# Design review: a nanobody against a Dysgonomonas DUF5018 protein

The target is a DUF5018 domain-containing protein from Dysgonomonas.

Target sequence: MKKLIYTIFILAGCILLNNCSTPDDDIDADLALNQADKITRFRVYKNINEFYDATISHDDTTIVLSLPANMGLDKLQPEVIVSENAKVSPSSGAIQSFITPPVIYKVVAQDGTHIREYKVTVNNNLN

Starting nanobody, numbered sequentially: QVQLVESGGGLVQAGGSLRLSCAASRSISNIAIMGWYRQAPGKQRELVADISRRGSAIYADSVKGRFTIARDNAKNTAYLQMNSLKPEDTAVYYCNAVRLGGLLELLWGQGTQVTVSS

Co-folded model of the target and the binder:
């Protein structure tokens, strides 16, 4: 069961490597898990009609989100979307305070070894 | 718990059209975003389109101009009109929603198969 699951993930990863041949790689199939460790959305909802998306820099691992002045920064629930099968801590929707920057969001890839830490700054300076 | 139910998938010839529907299993409020993701064999799940309550839509580049997302806020139902279908659009299509009921909650459907034949 676990090896079949890993085999499926290996096939998905092969497409990302830009090889068109049938990638029948038998070399260590258990270790060829997805290595991607990115945050692809960091969003705060003000209400069901309004949300604000962060600017995400993968190269220097920073996230900057600007909110309207009338939003407090002490109890926010960011929606966080990450790479396929990666995990993020704090989790998406978790209540977090952003009064004191930076707040660290850690992404661990499916392979358990590729890790990216984002420094998150949230301000409420939008008009 | 609210459940999402997809319908409208199936087999279609290249160049054809399909319309997917997604409805919440119960009448509830607090759905901020409704959308569609797809996963083709051997690929990662990817965003196809999503739409806010105010009608602001985002589309994947691969579907712009061919697909149109709409939602009926009163029924908490989303629709994906898929025109000019290509074999590359073959995938399982998953409905997705963001619910804001005390805590933020991500809702997913079980998926519907779309197969586009040459």
């Amino acid at each position: 069961m676990k090896k079949l699951i890993y085999t499926i993930f290996i096939l998905a990863g092969c497409i990302l490597l830009n090889n068109c041949s049938t990638p029948d790689d038998d070399i260590d199939a258990d270790l060829a898990l997805n290595q991607a460790d990115k945050i692809t959305r960091f969003r705060v909802y003000k209400n069901i009609n309004e949300f604000y998306d962060a600017t995400i820099s993968h190269d220097d691992t920073t996230i900057v989100l600007s909110l309207p002045a009338n939003m407090g920064l002490d109890k926010l629930q960011p929606e966080v979307i990450v790479s396929e099968n990666a995990k993020v801590s704090p989790s998406s929707g978790a209540i977090q305070s952003f009064i004191t920057p930076p707040v660290i969001y850690k992404v661990v890839a499916q392979d358990g070894t590729h890790i990216r830490e984002y420094k998150v700054t949230v301000n409420n300076n939008l008009n | 718990q609210v459940q999402l139910v997809e319908s409208g998938g199936g087999l279609v010839q290249a160049g054809g059209s399909l319309r997917l529907s997604c409805a919440a299993s119960r009448s509830i409020s607090n759905i901020a975003i409704m959308g569609w993701y797809r996963q083709a064999p051997g690929k990662q799940r990817e965003l196809v389109a999503d739409i806010s309550r105010r009608g602001s839509a985002i589309y994947a580049d691969s579907v712009k101009g061919r697909f149109t997302i709409a939602r009926d806020n009163a029924k908490n139902t989303a629709y994906l009109q898929m025109n000019s279908l290509k074999p590359e659009d073959t995938a399982v299509y998953y409905c997705n929603a963001v619910r804001l009921g005390g805590l933020l909650e991500l809702l997913w459907g079980q998926g519907t198969q779309v197969t586009v034949s040459s």

All structures and binding outcomes here are computed predictions, with no experimental measurement behind them.

## 1. Arg54Lys

By the model's reckoning, the Arg54Lys candidate binds more strongly than its parent, the starting nanobody. In CDR2, arginine rests against the target's Asn49, whereas lysine only grazes it. Both are long and positively charged, and the contacts do not explain the gain. This candidate becomes the parent.

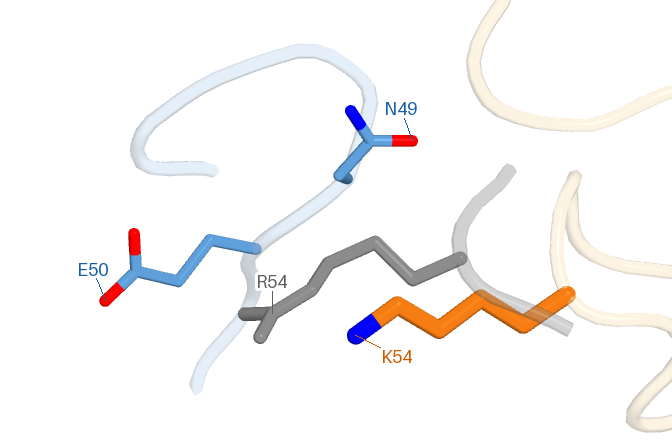
Arg54Lys beside target Asn49 and Glu50, with the old side chain gray, the new one orange and the target's residues blue. The close-ups each come from a single predicted structure, whose polar contacts are dashed; the description keeps to bonds found in a majority of the models.

## 2. Lys54Thr

The predicted outcome of Lys54Thr is a less stable complex. Threonine makes fuller contact with target Asn49, but the binder shifts and its Leu104 leaves target Gln77. Length or positive charge may matter more here than touching Asn49. Lys54 stays.

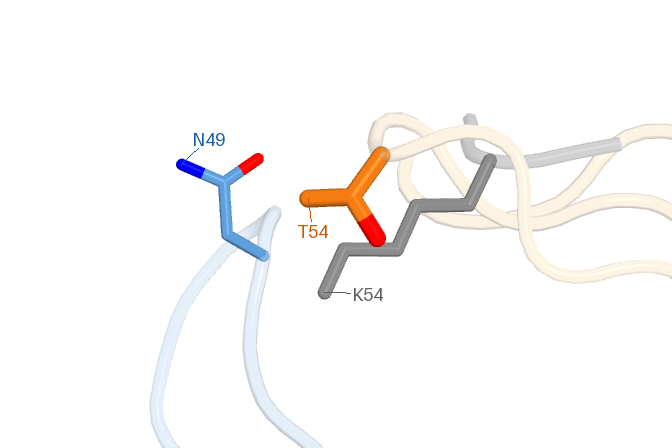
Lys54Thr beside target Asn49.

## 3. Ala32Tyr, Arg53Leu and Ile58Asp

Swap in Ala32Tyr, Arg53Leu and Ile58Asp, and predicted binding ends up far weaker. No reliable binding arrangement emerges. In the parent, CDR1's Ala32 sits against target Tyr45 and Ile48, while in CDR2 Arg53 touches Ile48 and hydrogen-bonds to Asn49, and Ile58 grazes target Arg41. Tyrosine could crowd the alanine's site, and leucine's side chain cannot hydrogen-bond, but the effects are inseparable. The parent stands.

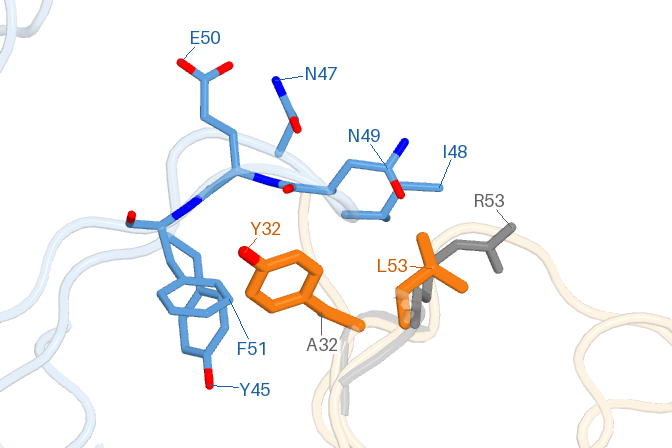
Ala32Tyr and Arg53Leu, laid onto the parent's pose, near target Tyr45, Ile48 and Asn49.

## 4. Ile33Leu, Asp50Tyr and Arg53Val

The model rates the candidate with Ile33Leu, Asp50Tyr and Arg53Val a much weaker binder and cannot place it with confidence. The replacements reshape a CDR1 contact with target Tyr45, remove the acid through which CDR2 forms a salt bridge with target Arg41, and give up the side chain bonded to Asn49. Any could contribute, and none is kept.

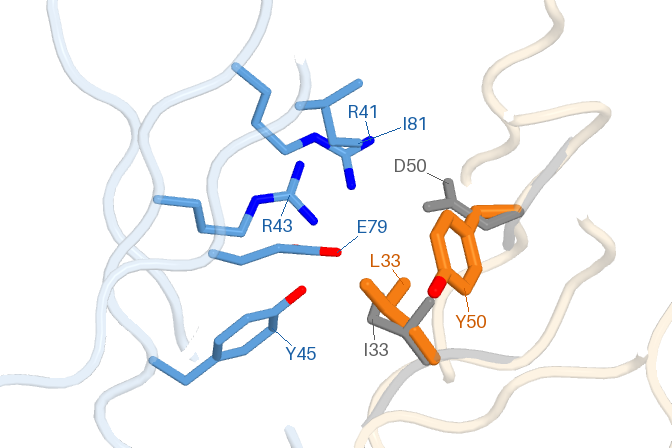
Ile33Leu and Asp50Tyr, laid onto the parent's pose, near target Arg41, Arg43, Tyr45 and Glu79.

## 5. Ala32Gly, Arg53Tyr and Leu106Ile

Together, Ala32Gly, Arg53Tyr and Leu106Ile are predicted to destabilize the complex severely, leaving its geometry uncertain. Glycine lacks the methyl group alanine offers to target Tyr45 and Ile48, and may loosen CDR1. Arg53's bond to target Asn49 and the light touch of CDR3's Leu106 on target Ser92 are also at stake, so the cause is unresolved. All three are dropped.

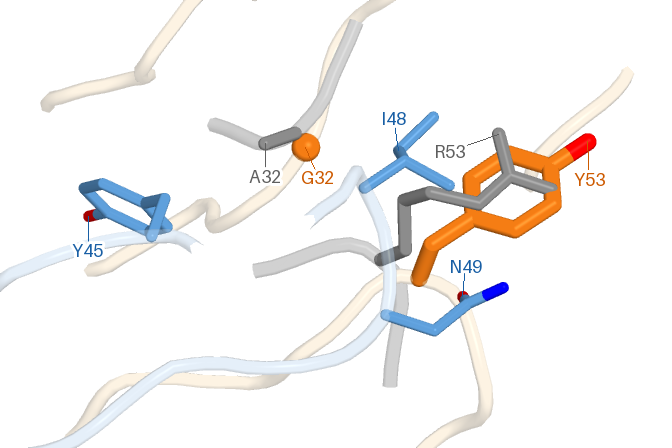
Arg53Tyr and Ala32Gly near target Tyr45, Ile48 and Asn49.

## 6. Lys54Ser

With Lys54Ser swapped in, the binder is expected to be far weaker. It finds no convincing position on the target, a surprisingly large effect given how lightly lysine touches target Asn49. Serine and threonine are both short and neutral, supporting the inference that this position prefers a long, basic side chain. Lys54 remains.

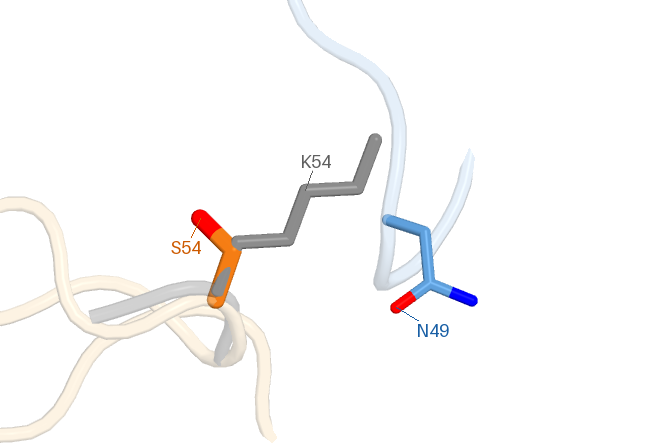
Lys54Ser, laid onto the parent's pose, beside target Asn49.

## 7. Val98Ile

As modelled, the Val98Ile candidate binds far more weakly than the parent, with no dependable docking. Val98 in CDR3 lies against target Tyr45. Isoleucine is also hydrophobic and branched but adds a carbon, suggesting there is little spare room beside the ring. Valine is retained.

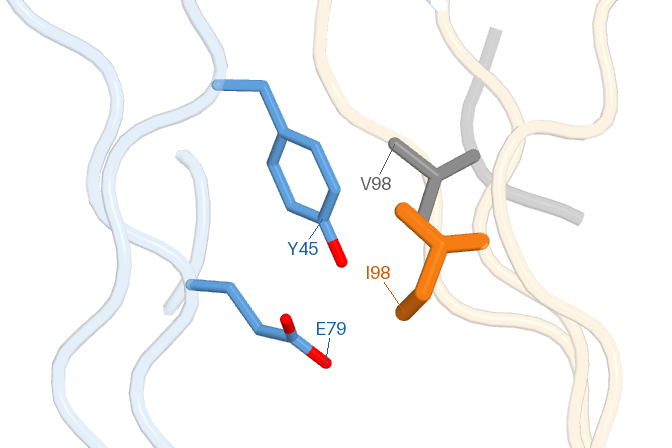
Val98Ile near target Tyr45 and Glu79.

## 8. Asp50Phe

Asp50Phe brings a large predicted loss of complex stability. The model no longer settles on how the proteins meet. Aspartate pairs with target Arg41, despite sitting near the like-charged target Glu79. Phenylalanine removes that repulsion but also the salt bridge, and puts a bulky nonpolar ring among charges, which probably costs more than it saves. The parent is unchanged.

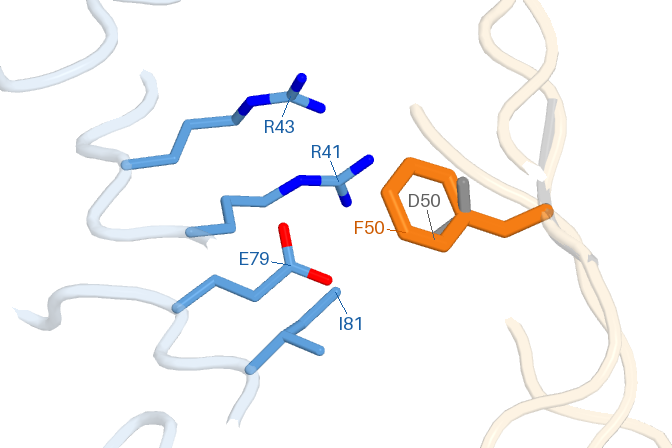
Asp50Phe, laid onto the parent's pose, near target Arg41, Arg43, Glu79 and Ile81.

## 9. Ile31Thr

Introduce Ile31Thr and the binder comes out weaker in the prediction. Either side chain at this CDR1 position only brushes target Ile48. Elsewhere, binder Leu103 gains contact with target Ile95, while binder Arg53 loses its hydrogen bond to Asn49. The smaller, more polar threonine may act indirectly, through the loops. Ile31 stays.

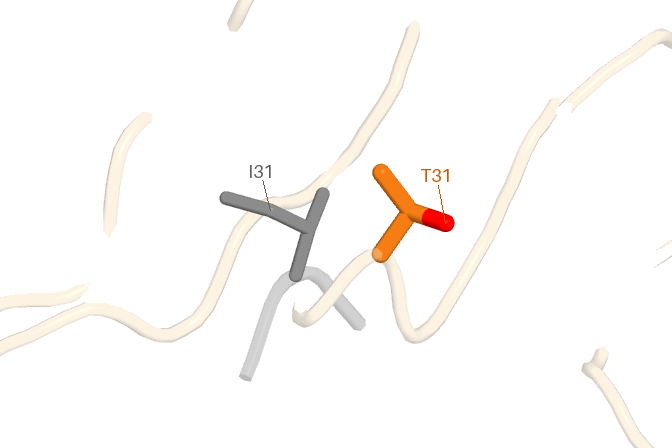
Ile31Thr, with no target residue close enough to be drawn.

## 10. Ile31Phe, Asp50Tyr and Leu100Val

By the model's estimate, combining Ile31Phe, Asp50Tyr and Leu100Val gives a far weaker binder. Its placement is unreliable. Phenylalanine enlarges a residue that skims target Ile48, and valine shortens a CDR3 side chain that spans target Tyr45, Asn47 and Ile48. Losing the Arg41 salt bridge might suffice, as Asp50Phe suggests, but no replacement is isolated here. The candidate is set aside.

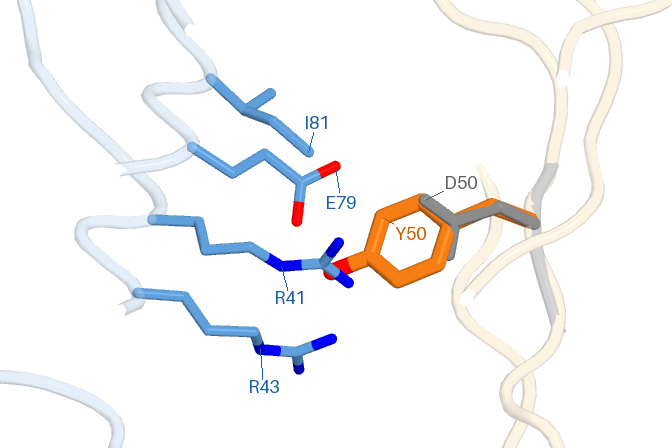
Asp50Tyr, laid onto the parent's pose, near target Arg41, Arg43, Glu79 and Ile81.

## 11. Asp50Glu

The computed outcome of Asp50Glu is a more stable complex. Glutamate forms salt bridges with both target Arg41 and Arg43, and the close approach to target Glu79 disappears. Its extra methylene plausibly carries the charge to a better spot between the arginines. In CDR3, Gly102 gains a backbone hydrogen bond to target Gln77, and Leu103 meets target Ile95. This candidate becomes the parent.

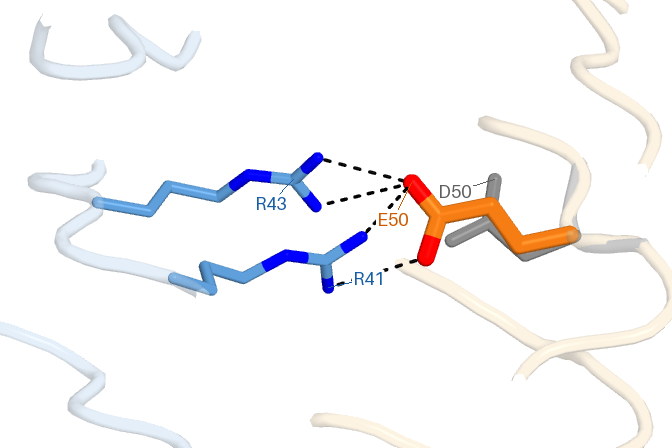
Asp50Glu with target Arg41 and Arg43, the old binder laid onto the new pose.

## 12. Arg53Tyr

Swap in Arg53Tyr and predicted binding stays about level with the parent's. Here Arg53 already lacks its hydrogen bond to target Asn49 and simply leans on Ile48. Tyrosine does the same, so its ring apparently substitutes for arginine's hydrocarbon stretch. The parent keeps Arg53.

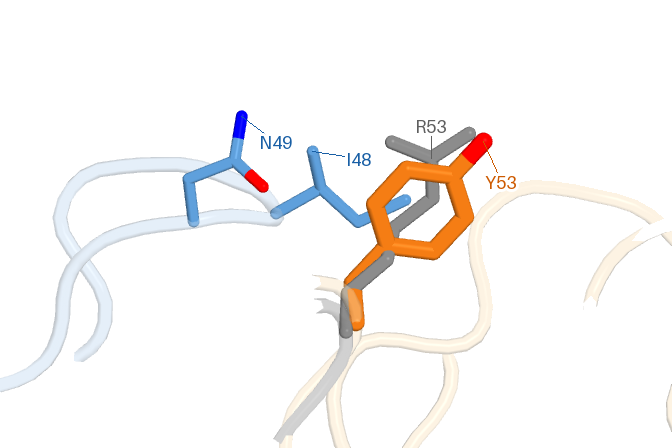
Arg53Tyr beside target Ile48 and Asn49.

## 13. Arg53Tyr, Gly102Ser and Leu106Glu

The model reckons the candidate with Arg53Tyr, Gly102Ser and Leu106Glu a stronger binder than the parent. Tyr53 maintains contact with target Ile48, and Ser102 preserves the backbone bond to target Gln77. Where Leu106 grazed target Glu79, glutamate hydrogen-bonds to target Ser92, despite placing a like charge near Glu79. Binder Leu100 loses touch with Ile48.

Since Arg53Tyr alone makes little difference, the gain probably involves the CDR3 replacements. The new bond may help, and serine may stiffen the loop, but neither is tested alone. All three pass into the new parent.

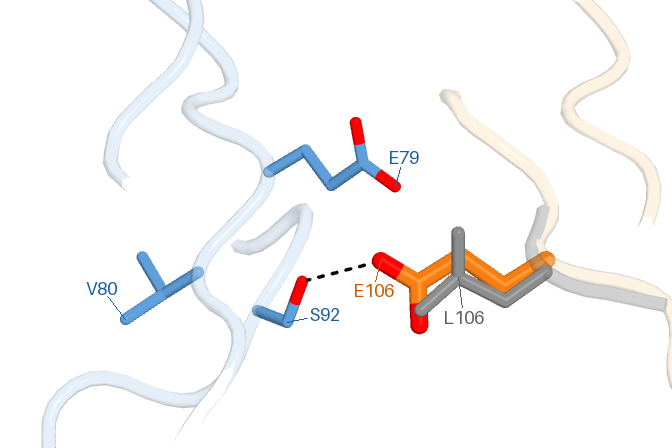
Leu106Glu near target Glu79, Val80 and Ser92.

## 14. Ala32Val

Ala32Val is predicted to destabilize the complex greatly. Valine touches target Tyr45 and Ile48 just as alanine does, so no lost contact explains the drop. Its branched side chain may be too bulky for this site. Ala32 is kept.

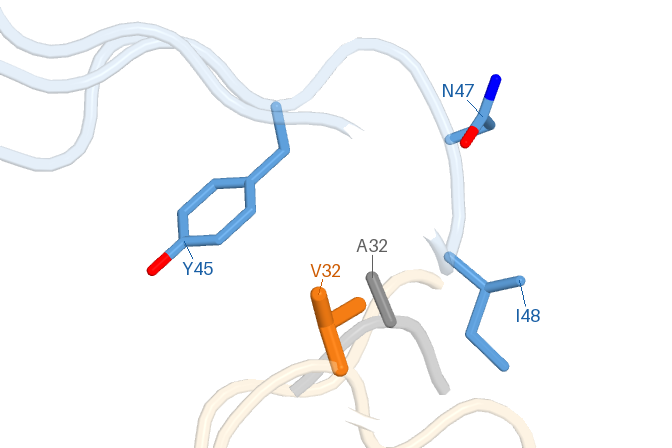
Ala32Val near target Tyr45, Asn47 and Ile48.

## 15. Ile31Pro, Ala32Val and Glu106Leu

Put in Ile31Pro, Ala32Val and Glu106Leu, and the modelled binder ends up far weaker. Proline loses Ile31's slight contact with target Ile48, while Val32 still meets Tyr45 and Ile48. Leu106 gives up the bond to target Ser92 and only skims Glu79. The binder shifts, bringing its Asn30 against Ile48. Ala32Val is very costly alone, so this says little about the other two replacements. The parent stands.

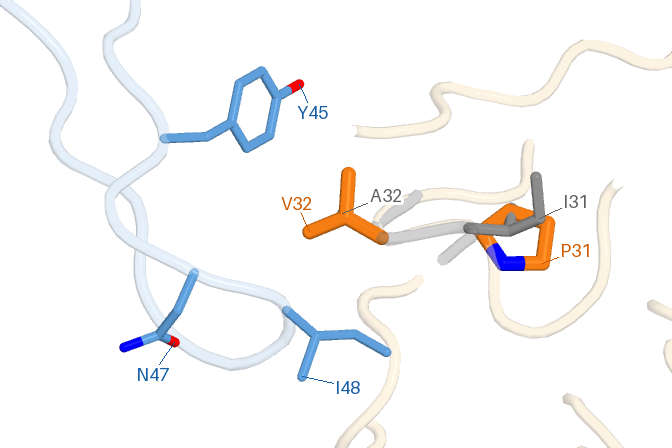
Ala32Val and Ile31Pro near target Tyr45, Asn47 and Ile48.

## The best design

Candidate 13 is the best overall, carrying Asp50Glu, Arg53Tyr, Arg54Lys, Gly102Ser and Leu106Glu. Its predicted binding is far better than the starting nanobody's, though the modelled interface is only moderately certain.

Final sequence: QVQLVESGGGLVQAGGSLRLSCAASRSISNIAIMGWYRQAPGKQRELVAEISYKGSAIYADSVKGRFTIARDNAKNTAYLQMNSLKPEDTAVYYCNAVRLGSLLEELWGQGTQVTVSS

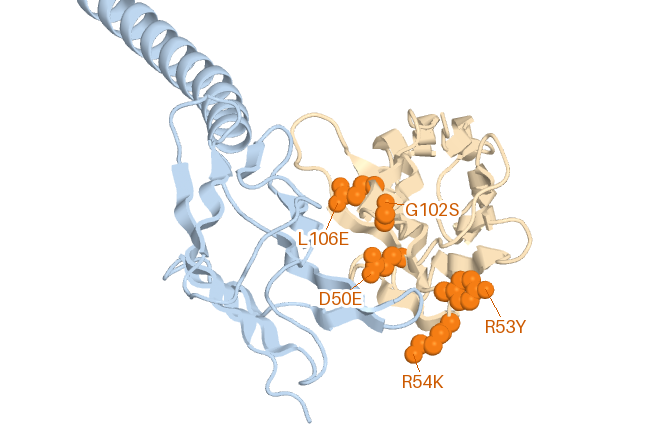
The whole final complex, with the target pale blue, the binder pale orange and side chains that differ from the start as orange spheres.

## What this target wants

The predictions favor a close hydrophobic fit around target Tyr45, on a strand, supplied by binder Ala32, Ile33, Val98, Leu100 and Leu104. Size appears critical at 32 and 98, where slightly larger side chains cause large predicted losses.

At target Arg41 and Arg43, they favor an acid at binder position 50, with glutamate reaching both. Along the target's Ile48 and Asn49 loop, binder position 53 accepts arginine or tyrosine, lysine does best of those tried at 54, and isoleucine beats threonine at 31.

CDR3 adds backbone hydrogen bonds from Ser102 and Leu104 to target Gln77, a Leu103 contact with Ile95, and a Glu106 bond to Ser92, though their separate worth is unknown. Framework residues Gln39, Gln44 and Arg45 rest against target Glu84 and remain untested.

The predictions argue against extra bulk at binder positions 32 and 98, aromatic rings at 50, and short neutral side chains at 54.